Student: The target is a glutathione-specific gamma-glutamylcyclotransferase from Rhodobacterales, possibly just one domain of it.

Its sequence is: MTMWVFGYGSLLWNPGFDPAESHLAQLPGFHRSFCMRSVHHRGSQENPGLVLALDRAEAVCHGLALSVRSGQEDQVLAALRERELVSSAYVETQQVVSLRDGRQVQAVTYIIDPDHVQYCGGLPLEEQAHIIAHAVGGRGPNTEYLFNTAAHLHELGIQDHELDWLTARVREILA

The starting design is a 77-residue minibinder: MTPEEQFRELVAELKDLAEELLREYPEGGQSPEAIAADRSRHAELAQRANKLEPKSKEDKLALAVMGDIFHSLFGDD

In silico complex, binder last:
């Protein structure tokens, strides 16, 4: 049985493996959201930042479904777990995603745990924009994280109205 | 050793590793193999700590902070 992975963030441009197939895909019941607080990566204890996770919502998340080449399943899954489950905030699940070619597949998908201490879902987008505009962490400004992600989504043809709004609003705040 | 004591030891090991890498990585020069080995060292400790399922808010926060530090070190955005 073919193993599939659904990507909504860095897996889209840096999956860490060579997929056999790659398709634009939709995951109903979730959205890509700045719902995880960061106190070192993209912020500080004094001014926490925000990073993306996949959160439950009355929405559809647009991303990619990536198939794993036969014989690489264990290796790829181990690598995904190493990169994604480093944080206890993410939970490995299987979700049904709809591929642009009409197939529905069950895909390994990492989602946020809403009971996690880093979880901060449901912040108004205006509040998210002000946090992102000012937070700086060990990996650099929170704005760089937002702008790079938004740019990658545009290059892949993936629409995300929330990130587009945030990008515009943060640029206004910084101007 | 109690699960709580085991958890605290694992977090202490994670802190030691984080301090080591925070000193080394700004200097640069690590090979891809050396970085991969460091990722594996981290993953082994973190997964063992996660399996203990800490119950207190303080312990959960300590593990969360460790994860966030290692994300900044390894650079997966």
């Amino acid at each position: 049985m073919t193993m599939w992975v659904f990507g909504y963030g860095s897996l889209l441009w840096n999956p860490g493996f060579d997929p056999a197939e790659s398709h634009l895909a939709q995951l109903p019941g979730f959205h890509r959201s700045f719902c995880m607080r960061s106190v070192h990566h993209r912020g500080s204890q004094e001014n926490p930042g925000l990073v993306l996770a996949l959160d439950r919502a009355e929405a559809v998340c647009h991303g990619l479904a990536l198939s794993v080449r036969s014989g690489q399943e264990d290796q790829v899954l181990a690598a995904l777990r190493e990169r994604e489950l480093v944080s206890s905030a993410y939970v490995e699940t299987q979700q049904v995603v709809s591929l642009r070619d009409g197939r529905q597949v069950q895909a390994v998908t990492y989602i946020i745990d809403p009971d996690h201490v880093q979880y901060c879902g449901g912040l108004p987008l205006e509040e998210q924009a002000h946090i992102i505009a000012h937070a700086v962490g060990g990996r650099g400004p929170n704005t760089e994280y937002l702008f790079n992600t938004a740019a990658h989504l545009h290059e892949l043809g993936i629409q995300d109205h929330e990130l587009d709004w945030l990008t515009a609003r943060v640029r206004e705040i910084l101007a | 050793m109690t699960p709580e004591e085991q958890f605290r030891e694992l977090v202490a090991e994670l802190k030691d590793l984080a301090e080591e890498l925070l000193r080394e990585y700004p200097e640069g020069g690590q090979s891809p193999e050396a970085i991969a080995a460091d990722r594996s060292r981290h993953a082994e400790l973190a997964q063992r700590a996660n399996k203990l399922e800490p119950k207190s808010k303080e312990d959960k926060l300590a593990l969360a902070v460790m994860g966030d530090i290692f994300h900044s070190l390894f650079g997966d955005d």

Where does it sit?

Tutor: The structures and outcomes are all model-based predictions, untested by experiment. The binder's second and third helices and its tail cover the target's Ser38 to Arg42 and Glu82 to Ser88, reaching Gln118, Arg139 and Tyr145.

Student: What does R39M+L63I do to the binder?

Tutor: Predicted binding is much weaker. In the parent, the best design so far, Arg39 grazes the target's Glu82 and Leu63 rests on its Ser88. The mutant has no reliable pose, so lost charge and altered branching are only possible causes.

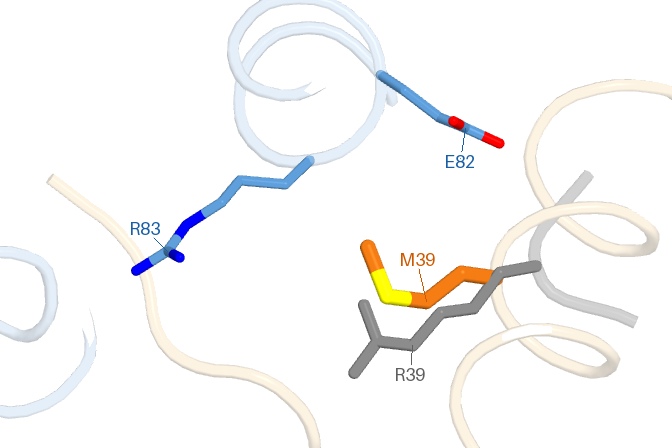
R39M near Glu82 and Arg83, with the old side chain gray, the new one orange and target residues blue. Each close-up shows one of several predicted models, with close polar atoms joined by dashes; a bond that most other predictions lack is treated as absent in the text.

Student: And R39Y+A43Y?

Tutor: It ranks far lower, with no dependable placement. The binder's small Ala43 lies against the target's Glu82, where tyrosine may not fit, though Arg39 is replaced too.

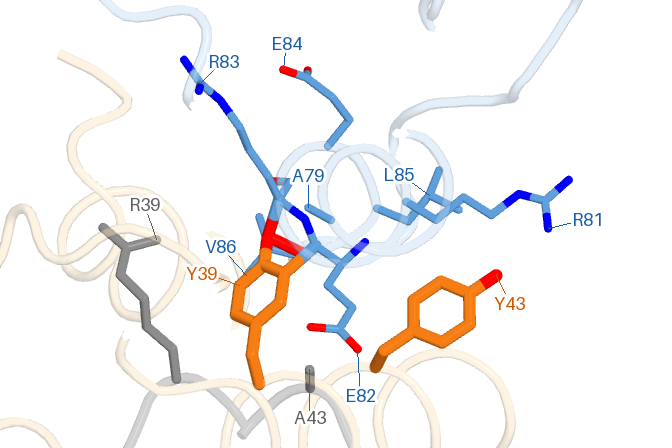
R39Y+A43Y beside the target's Arg81 to Val86.

Student: What about S40R+H71Y?

Tutor: Predicted affinity increases, and this becomes the parent. The binder's Ser40 hydrogen-bonds to the target's Glu82, whereas Arg40 packs against it, bringing positive charge near an acid. Tyr71 keeps the histidine's contacts with the target's His41 and Val86, and its larger ring may fill that space better. Neither substitution can be credited alone.

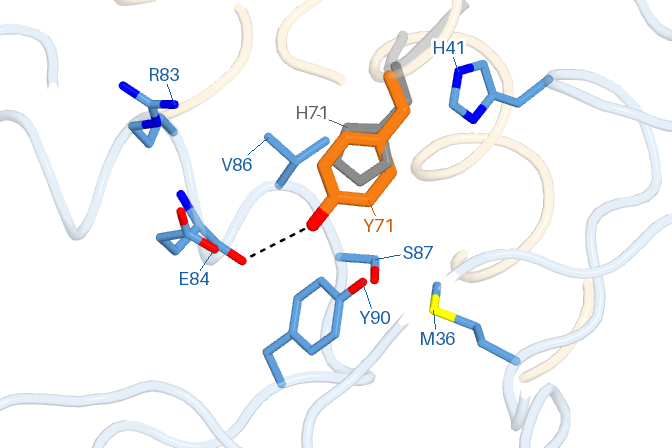
H71Y among the target's His41, Arg83, Val86 and Ser87.

Student: How does F70Y+S72D fare?

Tutor: It is predicted to strengthen binding, and both substitutions carry forward. Phe70 only brushes the target's Val86, while Tyr70 settles against it. Asp72 retains the serine's contact with the target's His41 and backbone bond to Arg139, adding a hydrogen bond to His40 and packing on His40 and Gly138. A carboxylate plausibly suits these histidine and arginine neighbors. Elsewhere, the binder's Leu22 meets His40, Gln47 bonds to Arg81's backbone, and Ala46 takes over from His42 against Val86.

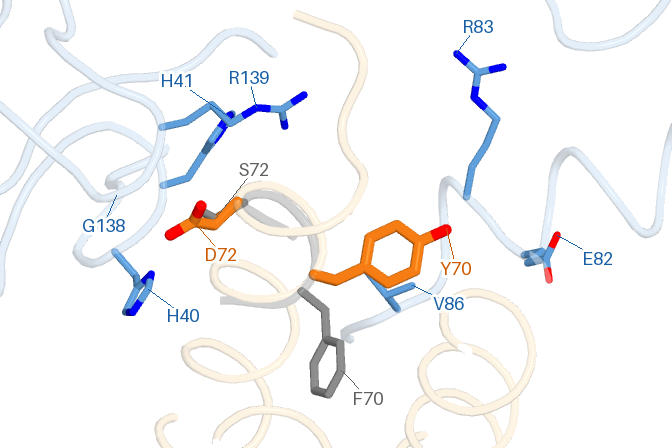
F70Y+S72D with the target's His40, His41, Val86, Gly138 and Arg139.

Student: What happens with A43Y+A64R?

Tutor: The predicted effect is strongly negative, and no trustworthy pose emerges. These alanines lie against the target's Glu82 and Gln118, respectively. Large replacements could prevent the helices from approaching closely.

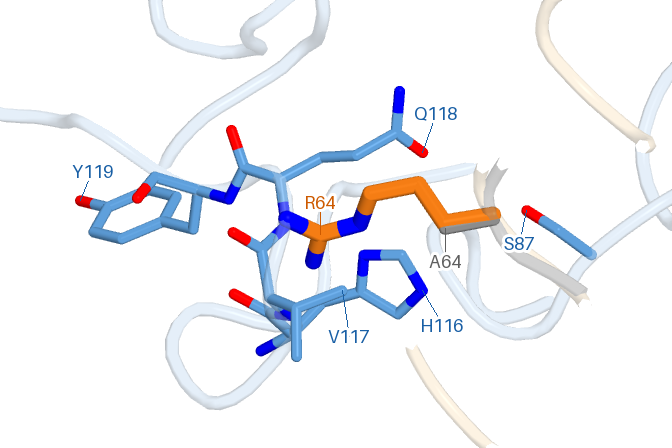
A64R laid onto the parent's pose, near the target's His116 to Tyr119.

Student: And A64Q+F74Q?

Tutor: Predicted affinity decreases sharply, leaving the placement uncertain. Glutamine may crowd the target's Gln118. Phe74 hardly reaches the target's Arg139, but its ring might support the binder's own fold.

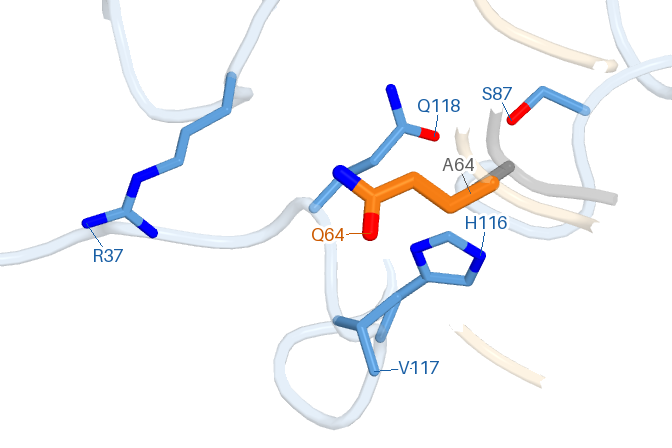
A64Q near the target's Ser87, Val117 and Gln118.

Student: What does G67Y+D68S give?

Tutor: Much weaker predicted binding, without a reliable pose. The parent's Asp68 hydrogen-bonds to the target's Ser38 and the backbone of Val39, His40 and His41. Serine is shorter and neutral, so probably cannot reproduce that network. Tyrosine also adds bulk where Gly67 skims the target's Val86 and Ser87.

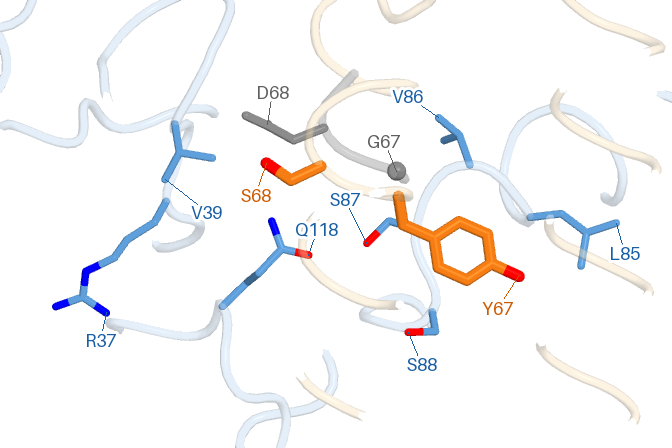
G67Y+D68S near the target's Val39, Val86, Ser87 and Gln118.

Student: How about Y71L+D76E?

Tutor: This mutant ranks far lower. Leu71 still touches the target's His41 and keeps the backbone bond to Arg139, but loses the tyrosine's Val86 packing and hydrogen bond to Arg83's backbone. Glu76 touches the target's Asn14 without the aspartate's hydrogen bond. Both positions seem to need a particular reach, though either could dominate the loss.

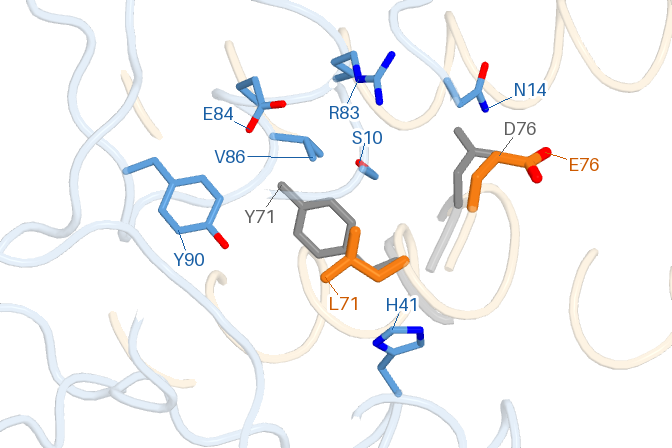
Y71L+D76E with the target's Asn14, His41, Arg83 and Val86.

Student: And F74L+D76R?

Tutor: It is predicted to weaken binding greatly, and the pose is unresolved. Arginine reverses the charge of Asp76, which bonds to the target's Asn14, and could be repelled by the target's nearby Arg83. Losing the Phe74 ring may also contribute.

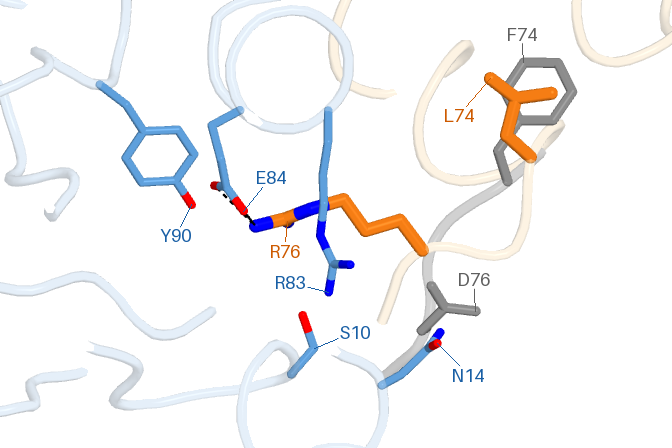
F74L+D76R near the target's Asn14, Arg83 and Glu84.

Student: What comes of R40H+D68T?

Tutor: Predicted affinity falls steeply, with no convincing placement. The binder's Arg40 has only a glancing contact with the target's Glu82 in this parent. I suspect Thr68 more, since it removes the carboxylate holding the target's Ser38 to His41 stretch.

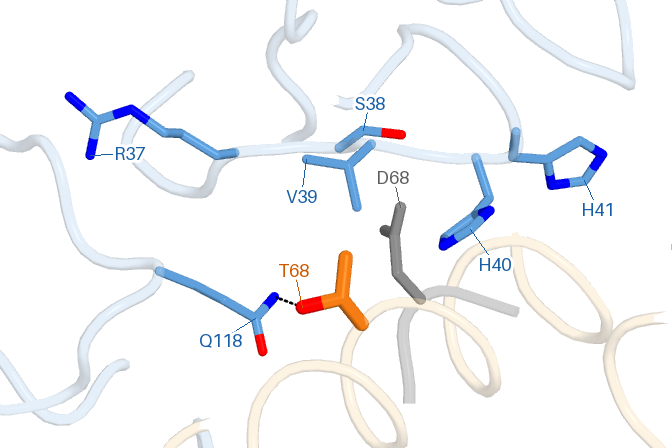
D68T beside the target's Ser38, Val39, His40 and His41.

Student: What about Q47Y+D72S?

Tutor: The predicted effect is large and negative. Tyr47 trades a bond to the target's Arg81 backbone for a hydrogen bond to that residue and packing on Arg81, Leu85 and Glu92. Restoring Ser72 leaves just a faint touch on the target's His40, without the bonds to His40 and Arg139. The binder shifts, and its Leu22, Ala46 and Asn50 lose their packing. New contacts, including a salt bridge from its Lys60 to the target's Asp115, apparently cannot compensate.

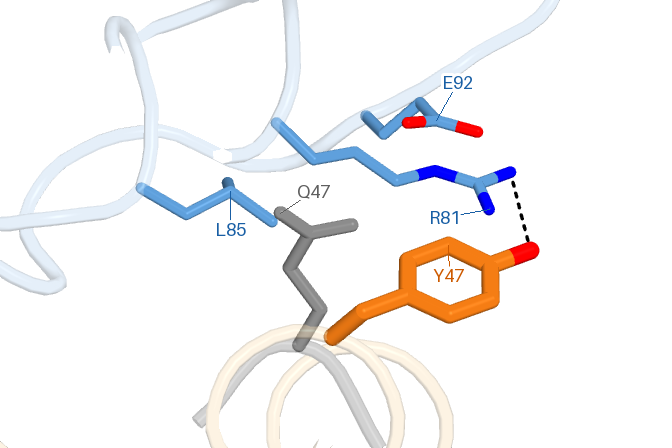
Q47Y with the target's Arg81, Leu85 and Glu92, the old binder laid onto the new pose.

Student: And L22F+Q47E?

Tutor: Predicted binding is weaker. Phe22 lies against the target's His40 just as leucine does. Glu47 loses the bond to the target's Arg81 backbone and finds no steady partner. Unlike glutamine's amide, a carboxylate cannot donate a hydrogen bond, which may matter here.

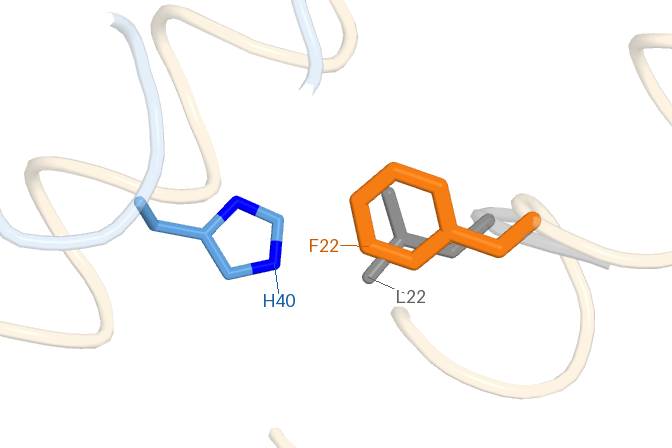
L22F next to the target's His40.

Student: What does H42Y+V65L do?

Tutor: It ranks higher and becomes the parent. Neither histidine nor tyrosine at binder position 42 holds a steady target contact. Val65 grazes the target's Val39 and Gln45, while Leu65 grazes Val39 and His40. Elsewhere, the binder's Leu63 moves from Ser87 to Ser88, Tyr71 gains Ser87, and Asp72 packs against Arg139. The substituted residues' contacts don't explain the gain, though leucine's greater preference for helices might help.

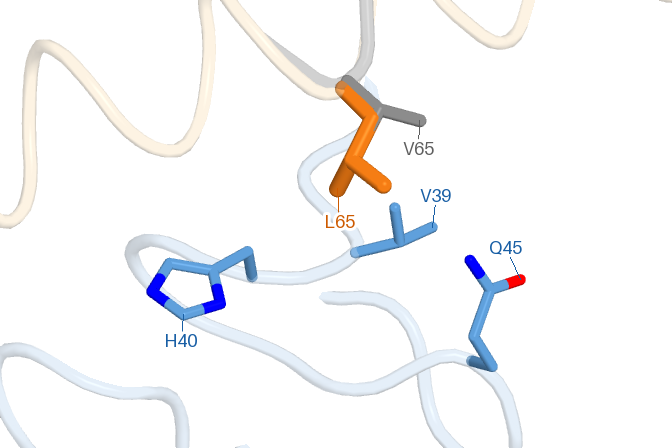
V65L near the target's Val39, His40 and Gln45.

Student: How does A64I+D72N compare?

Tutor: Predicted affinity decreases. Ile64 extends beyond the target's Gln118 to His116 and Val117, but the binder's Lys60 and Leu61 lose Val117, and Leu63 loses Ser88. Asn72 preserves the hydrogen bonds to the target's His40 and Arg139, yet gives up the charge and the Arg139 packing. Bulk at 64 may displace its neighbors, or the missing charge may be responsible.

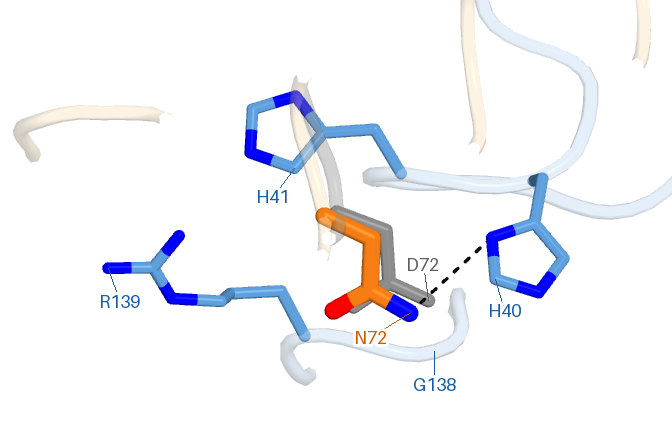
D72N with the target's His40, His41, Gly138 and Arg139.

Student: And D68N+G75L?

Tutor: Predicted binding is far weaker. Asn68 keeps the bond to the target's Val39 backbone and adds one to Gln118, but loses those to Ser38, His40 and His41. Its amide replaces an accepting oxygen with a donor, probably a poor match for backbone NH groups. Leu75 keeps the glycine's backbone bond to the target's Arg139 and touches Arg83, while the binder's Tyr71 loses its bond to Arg83. Despite new salt bridges elsewhere, the mutant falls well behind.

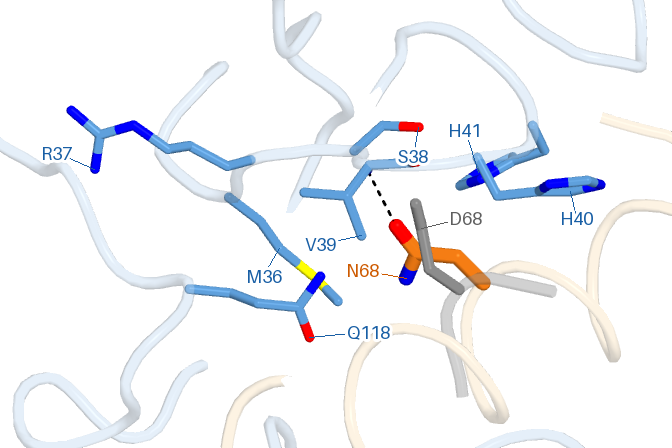
D68N among the target's Ser38 to His41 and Gln118.

Student: What about Q47L+Y70H?

Tutor: Predicted affinity is essentially unchanged, so the parent stays. Gln47 now rests on the target's Leu85, and leucine does likewise. His70 preserves the tyrosine's packing on the target's Val86. The binder's Asn50 gains a bond to Leu85's backbone as Tyr71 loses its bond to Arg83's. Both substituted positions appear to tolerate alternatives that maintain packing.

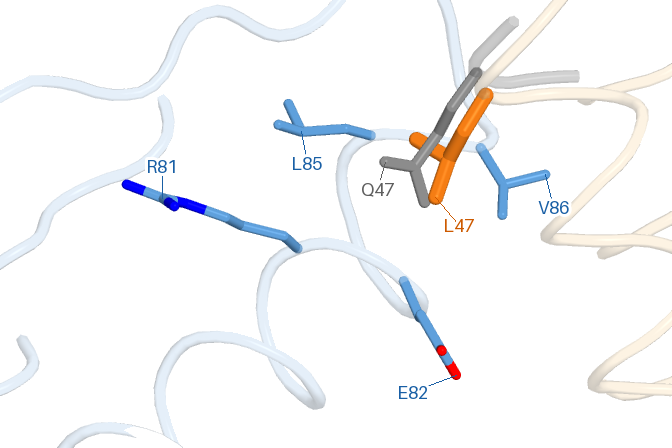
Q47L near the target's Arg81, Glu82, Leu85 and Val86.

Student: And D68I+D77E?

Tutor: It ranks much lower and has no reliable pose. Isoleucine's side chain cannot make any of Asp68's hydrogen bonds. The binder's Asp77 bonds to the target's His41, forms a salt bridge with Arg42 and touches Tyr145. Glutamate keeps that charge but might overreach.

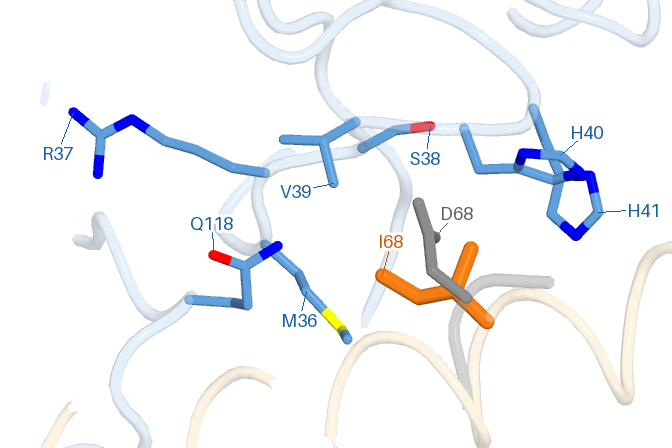
D68I beside the target's Ser38 to His41 and Gln118.

Student: Which design is best overall?

Tutor: The one carrying S40R+H42Y+V65L+F70Y+H71Y+S72D. It ranks far higher than the start, and its interface is confidently predicted.

Its sequence is: MTPEEQFRELVAELKDLAEELLREYPEGGQSPEAIAADRRRYAELAQRANKLEPKSKEDKLALALMGDIYYDLFGDD

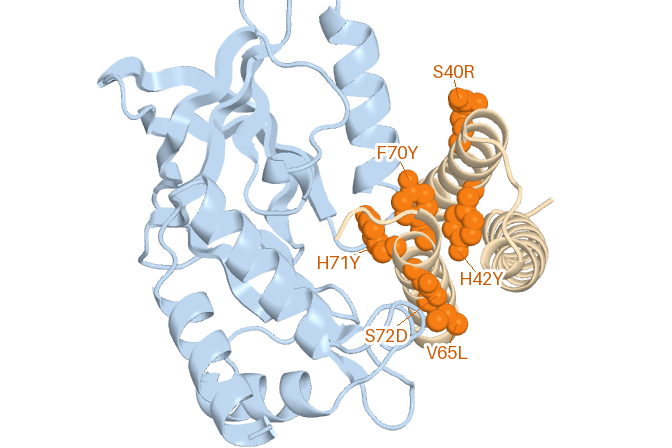
The whole final complex, with the target pale blue, the binder pale orange and side chains that differ from the start as orange spheres.

Student: So what does this target want from a binder?

Tutor: The predictions favor short acidic side chains along its histidine and arginine loops. Binder Asp68 looks central, bonding to the target's Ser38 and the Val39 to His41 backbone. Every mutant replacing it ranks far lower, even with asparagine. Asp72 suits the target's His40 and Arg139, Asp76 its Asn14 and Arg83, and Asp77 its His41 and Arg42.

They also favor rings on the binder: tyrosine at 71, against the target's His41 and Ser87 and bonded to Arg83's backbone, and tyrosine or histidine at 70, against Val86. Glutamine or leucine at 47 can cover the target's Leu85. Arg40, Tyr42 and Leu65 come with gains, though their roles are unclear.

Avoid bulk at binder positions 43, 64 and 67, and avoid neutralizing, lengthening or reversing those aspartates. Since the substitutions all come in pairs, these preferences remain inferences, best supported where different mutants agree.